# Mutations in a minibinder against a DUF1450 protein

The target was a DUF1450 domain-containing protein from unclassified Candidatus Arthromitus, possibly a single domain of it. Its site spanned helices, strands and loops, mixing acidic side chains with nonpolar patches.

Target sequence: MKKIDICESNFALGTDKVVEELEKSNEFEVEVHGCLGYCGECCESLFVLLDGKMIAADSPEKLLEEINNNK

Starting binder: SSSSGSYTIREVRRNLGRIIYRNAEKLLKIVKSGKLDEKRRKRIKKVAKIMEKTIEENGLDERLKRLVRRIIRLLD

Co-folded model of the target and the binder:
Amino acid sequence: MKKIDICESNFALGTDKVVEELEKSNEFEVEVHGCLGYCGECCESLFVLLDGKMIAADSPEKLLEEINNNK
Amino acid sequence: SSSSGSYTIREVRRNLGRIIYRNAEKLLKIVKSGKLDEKRRKRIKKVAKIMEKTIEENGLDERLKRLVRRIIRLLD
Repeated sequence: MKKIDICESNFALGTDKVVEELEKSNEFEVEVHGCLGYCGECCESLFVLLDGKMIAADSPEKLLEEINNNK
Repeated sequence: SSSSGSYTIREVRRNLGRIIYRNAEKLLKIVKSGKLDEKRRKRIKKVAKIMEKTIEENGLDERLKRLVRRIIRLLD
């Protein structure tokens, strides 16, 4: 099972919908963190860490596509 | 909750106003720094518009909405 790590700052950008979809699939273990330690990146783009790899996008819909393309 | 440093979606939603405020302050500092190329500027503008929508959908404070709109105007 692959791991998804999400910064809570990204919830300001609508990633709650992404988390909901990821949890439905049962393919991922999803964890939300207070801070992933990268200034600026957390608040200016939507991203997750997929097994430690940064996957970024310009919208929640594109982020979900990118996650599925890289799983 | 199982491990330290993790949050539930419900907990995040309870703190959404503070999360957005912190994000908006960071973005404002970046915009004022003057170190923005066109790609970063457009990305931050998109992000700020998404935050404005989130504020509206959740009925959050008007001061927060004005702060986010200020960021958008500086990027125009």

The 76-residue binder met the site with an N-terminal loop and two helices. All structures and binding effects here are computed estimates that experiments would have to confirm.

## Trial 1: Y to I at position 7, I to S at position 50

The pair ranked about level with the starting design and was not kept. In the binder's loop, I7 traded tyrosine's packing against target V32 for a backbone hydrogen bond to it. In helix 2, the smaller serine only grazed target L13, where isoleucine had rested. A gain may have offset a loss.

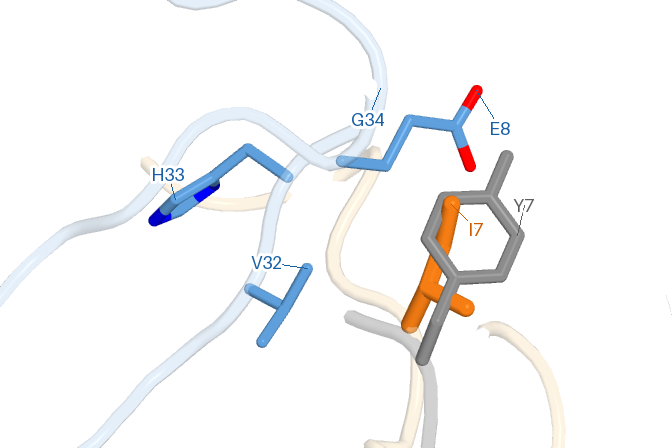
Y to I at position 7 near target V32 and H33, with the old side chain gray, the new orange and target residues blue. Only one of the repeated predictions is pictured each time, with dashes for its possible hydrogen bonds; the text counts only contacts that most of the models share.

## Trial 2: N to Q at position 23

The ranking hardly moved, and asparagine stayed. In helix 1, the longer glutamine still lay against target S9 and C43 but lost the hydrogen bonds to S9, suggesting these were dispensable.

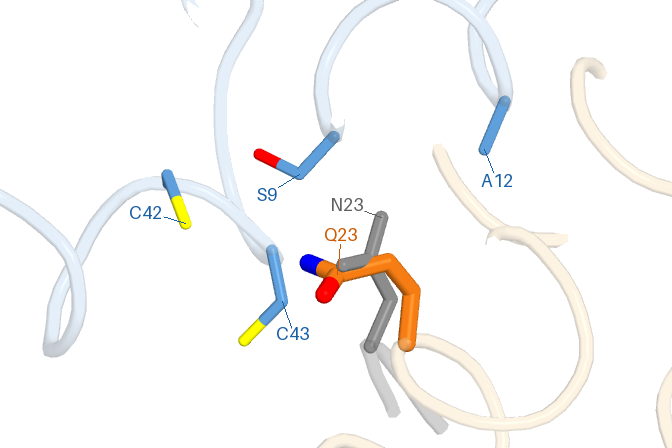
N to Q at position 23, with target S9 and C43.

## Trial 3: R to K at position 43

This mutation scored on a par with the running best and was dropped. From helix 2, arginine had made a salt bridge and a hydrogen bond to target E44, whereas lysine barely reached it. Binder R40 also paired with E44, perhaps cushioning the loss.

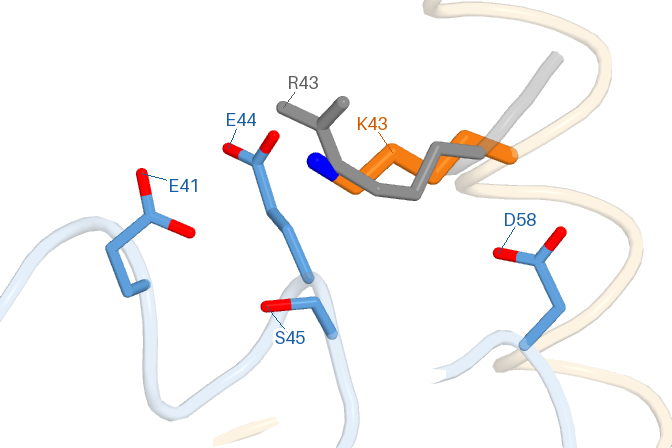
R to K at position 43, with target E41, E44 and S45.

## Trial 4: R to F at position 22, R to E at position 40

Together these ranked far worse. Binder R22 in helix 1 had formed a salt bridge with target E8, and R40 with target E44. The variant could not be placed reliably. Removing both positive charges and putting an acid near E44 was the likely cause.

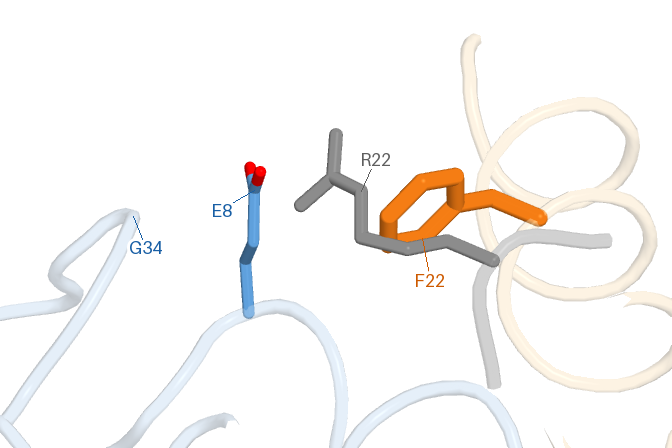
R to F at position 22, with target E8 and G34.

## Trial 5: R to Q at position 43, I to K at position 44

The variant scored far below the running best. Both original helix 2 residues had leaned on target E44, and no dependable binding mode emerged without them. Position 43 had tolerated lysine, so losing its charge, crowding lysine into isoleucine's nonpolar place, or both could have been responsible.

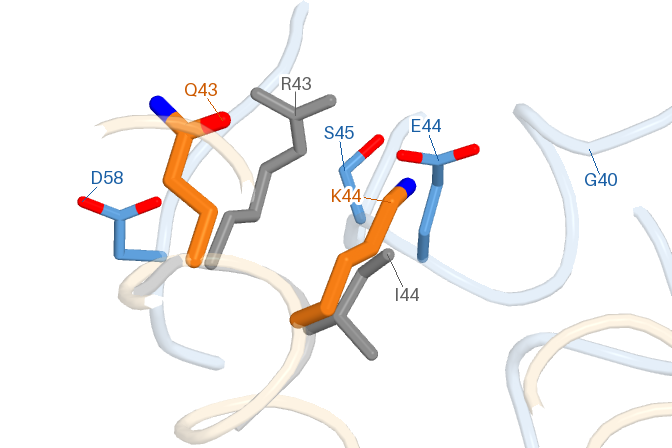
R to Q at position 43 and I to K at position 44, laid onto the earlier pose near target E44.

## Trial 6: I to M at position 20

This single mutation ranked worse. In helix 1, isoleucine had sat against target A12, while methionine left the binder's placement uncertain. A long, flexible side chain may have fitted that spot less well than a compact, branched one.

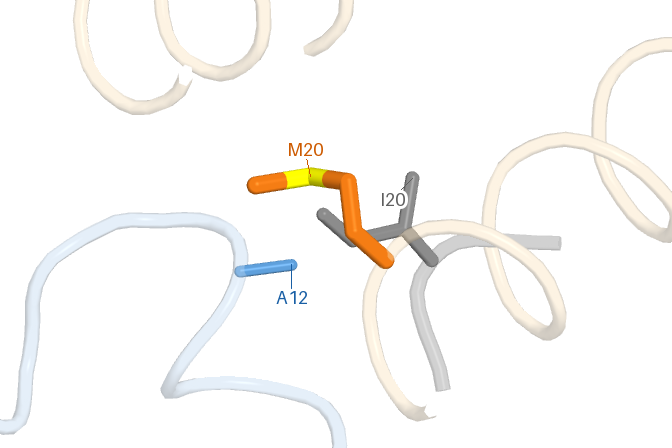
I to M at position 20, with target A12.

## Trial 7: S to G at position 2, I to L at position 50

The pair ranked better and became the running best. Binder position 2 had no stable target contact either way. L50 rested on target L13 as isoleucine had, while binder K53 came near the like-charged target K17. Leucine generally suits helices better, but the contacts did not explain the gain.

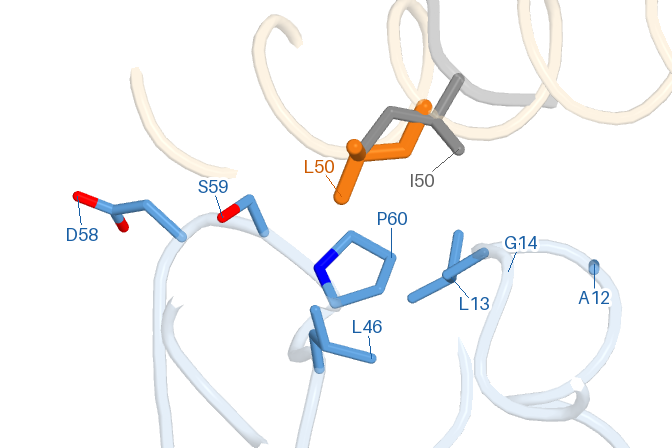
I to L at position 50, with target L13, S59 and P60.

## Trial 8: K to E at position 35

The charge reversal made no real difference to the ranking and was not kept. Neither side chain at this binder loop position engaged the target steadily.

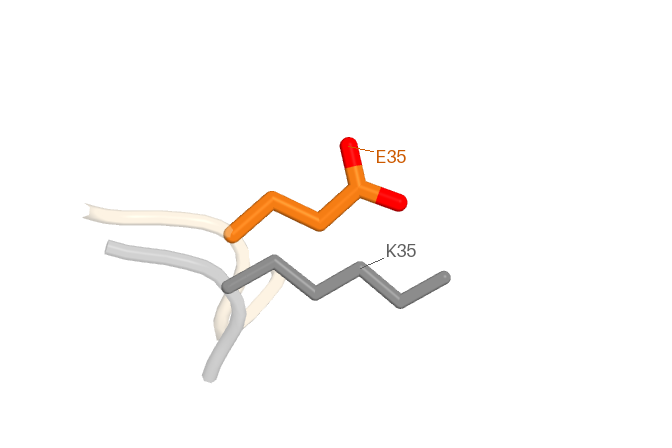
K to E at position 35, with no target residue close enough to draw.

## Trial 9: K to L at position 46, T to I at position 54

This variant ranked far worse than the running best. In helix 2, K46 had formed a salt bridge with target D58, and T54 had hydrogen-bonded to the backbone of target A12 and G14. Nonpolar replacements could supply neither interaction, which may explain why no convincing complex was predicted.

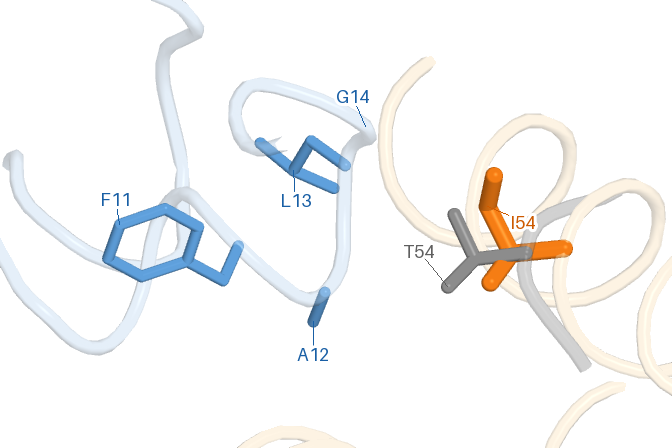
T to I at position 54, with target A12, L13 and G14.

## Trial 10: I to V at position 20, N to Q at position 23

These mutations scored above the running best, and both were carried forward. Binder V20 kept the contact with target A12, Q23 lay against target S9, and binder M51 gained packing on target L13. Glutamine alone had been neutral earlier, hinting that the smaller valine helped, alone or in combination.

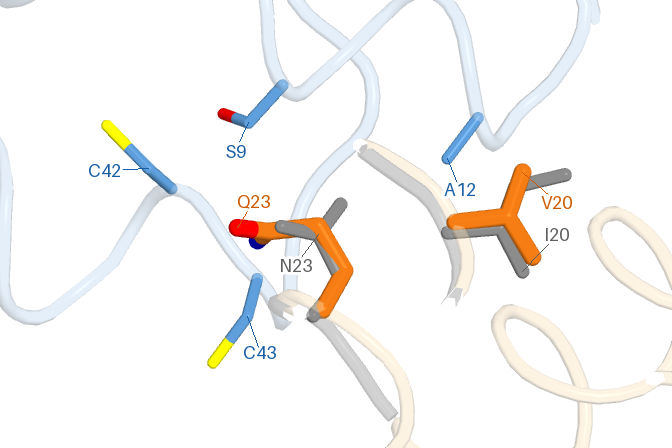
I to V at position 20 and N to Q at position 23, with target S9, A12 and C43.

## Trial 11: S to I at position 6

Isoleucine ranked better and joined the running best. In the binder's loop, serine had only brushed target E31, V32 and H33, whereas isoleucine settled against H33. The added nonpolar contact probably outweighed binder R43's lost packing on target E44.

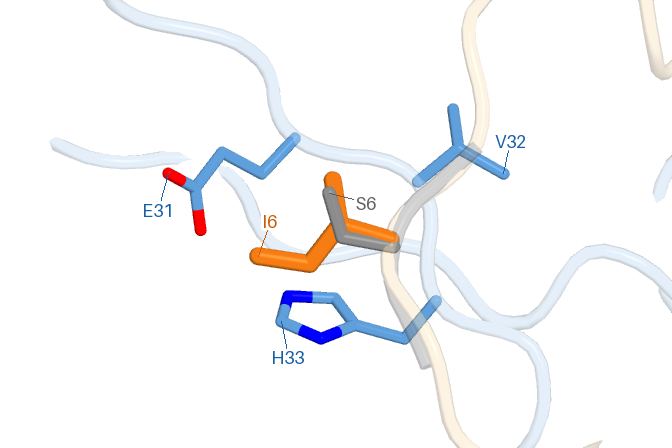
S to I at position 6, with target E31, V32 and H33.

## Trial 12: V to A at position 12, I to V at position 55

The pair scored below the running best. In helix 1, alanine still touched target F11, and binder position 55 had no lasting target contact either way. Binder Y7 lost its packing on target H33 and G34, and binder R13 its salt bridge to target D16. Despite some new contacts, the smaller side chains may have unsettled this end of the interface.

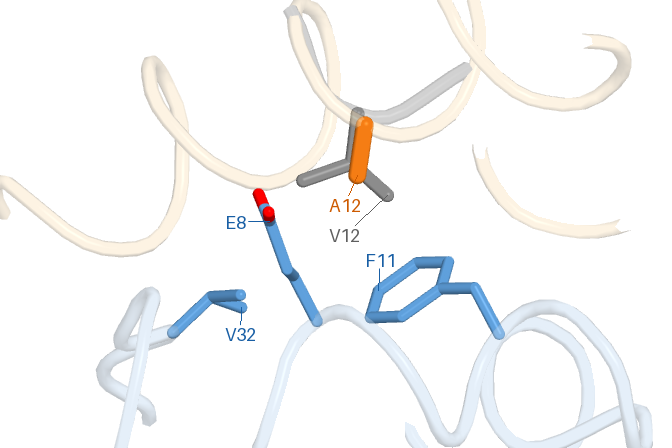
V to A at position 12, with target E8, F11 and V32.

## Trial 13: G to P at position 2, V to A at position 47

The combination ranked better and became the running best. Binder P2, like glycine, made no consistent target contact. In helix 2, A47 retained valine's contacts with target L13 and E44. Binder Q23 gained packing on target C43 and binder R43 on E44, although other contacts, including a hydrogen bond to target S9, disappeared. Alanine may have let the helix seat better, but neither mutation was tested alone.

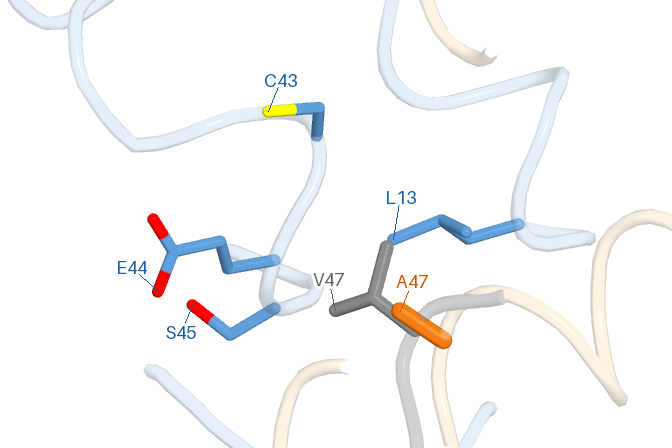
V to A at position 47, with target L13 and E44.

## Trial 14: G to P at position 5

Proline scored about the same as the running best, so glycine remained. The binder loop's backbone hydrogen bond to target G34 survived, and stiffening the loop brought no evident benefit.

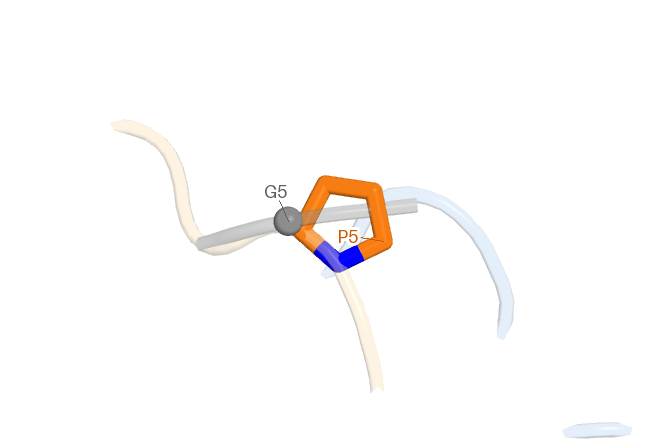
G to P at position 5, with no target residue close enough to draw.

## Trial 15: S to V at position 4, V to L at position 12

This pair ranked worse. Binder V4 only skimmed target H33, while L12 kept target F11 but lost target E8. The binder's loop gave up its backbone hydrogen bonds to target V32 and G34 and its I6 contact with H33. Either bulkier residue could have displaced it.

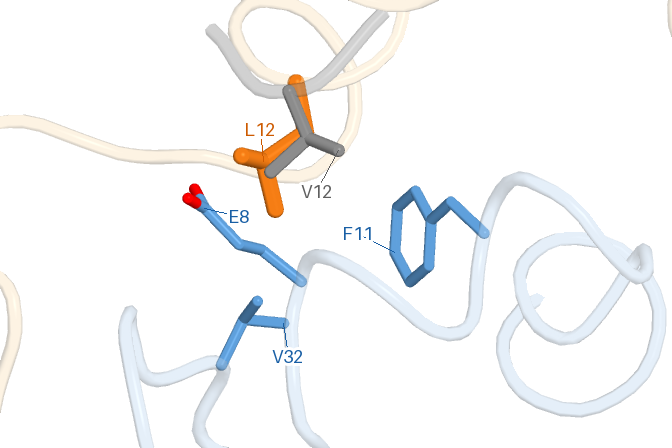
V to L at position 12, with target E8, F11 and V32.

## Trial 16: I to R at position 19, K to E at position 53

The variant scored below the running best. In helix 1, R19 gave up isoleucine's packing on target S9 and formed a salt bridge with target E8, while binder R22 lost its bonds to both. The new arginine apparently just displaced an existing partner. Binder E53 removed the like-charge pairing with target K17 but formed no stable contact.

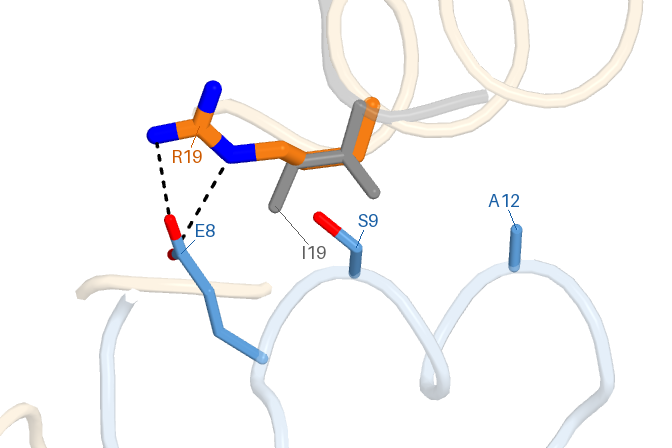
I to R at position 19, with target E8, S9 and A12.

## The final design

The overall best came from trial 13 and ranked far better than the start, with a confidently predicted interface. It carried P2, I6, V20, Q23, A47 and L50.

Final binder: SPSSGIYTIREVRRNLGRIVYRQAEKLLKIVKSGKLDEKRRKRIKKAAKLMEKTIEENGLDERLKRLVRRIIRLLD

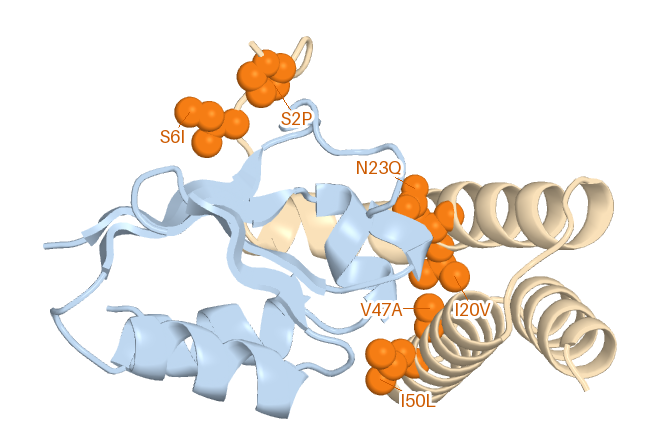
The final complex, with the target pale blue, the binder pale orange and changed side chains as orange spheres.

## What this target wants from a binder

The predictions favored a nonpolar center: binder I9, V12 and L16 on target F11, I19 on target E8 and S9, V20 on target A12, and A47, L50 and M51 on target L13. Compact side chains appeared to suit positions 20 and 47. The binder's loop did best with a nonpolar residue at position 6 against target H33 and its backbone bonded to target V32 and G34.

Around that center, the models favored positive binder residues facing target acids: R13 with D16 and E20, R22 with E8, R40 and R43 with E44, and K46 with D58. Binder T54 supplied a hydrogen bond to the target backbone.

The predictions argued against methionine at binder position 20. Less certainly, because these mutations came in pairs, they disfavored removing the positive charges or T54's hydroxyl, putting charges at positions 19 or 44, and resizing V12.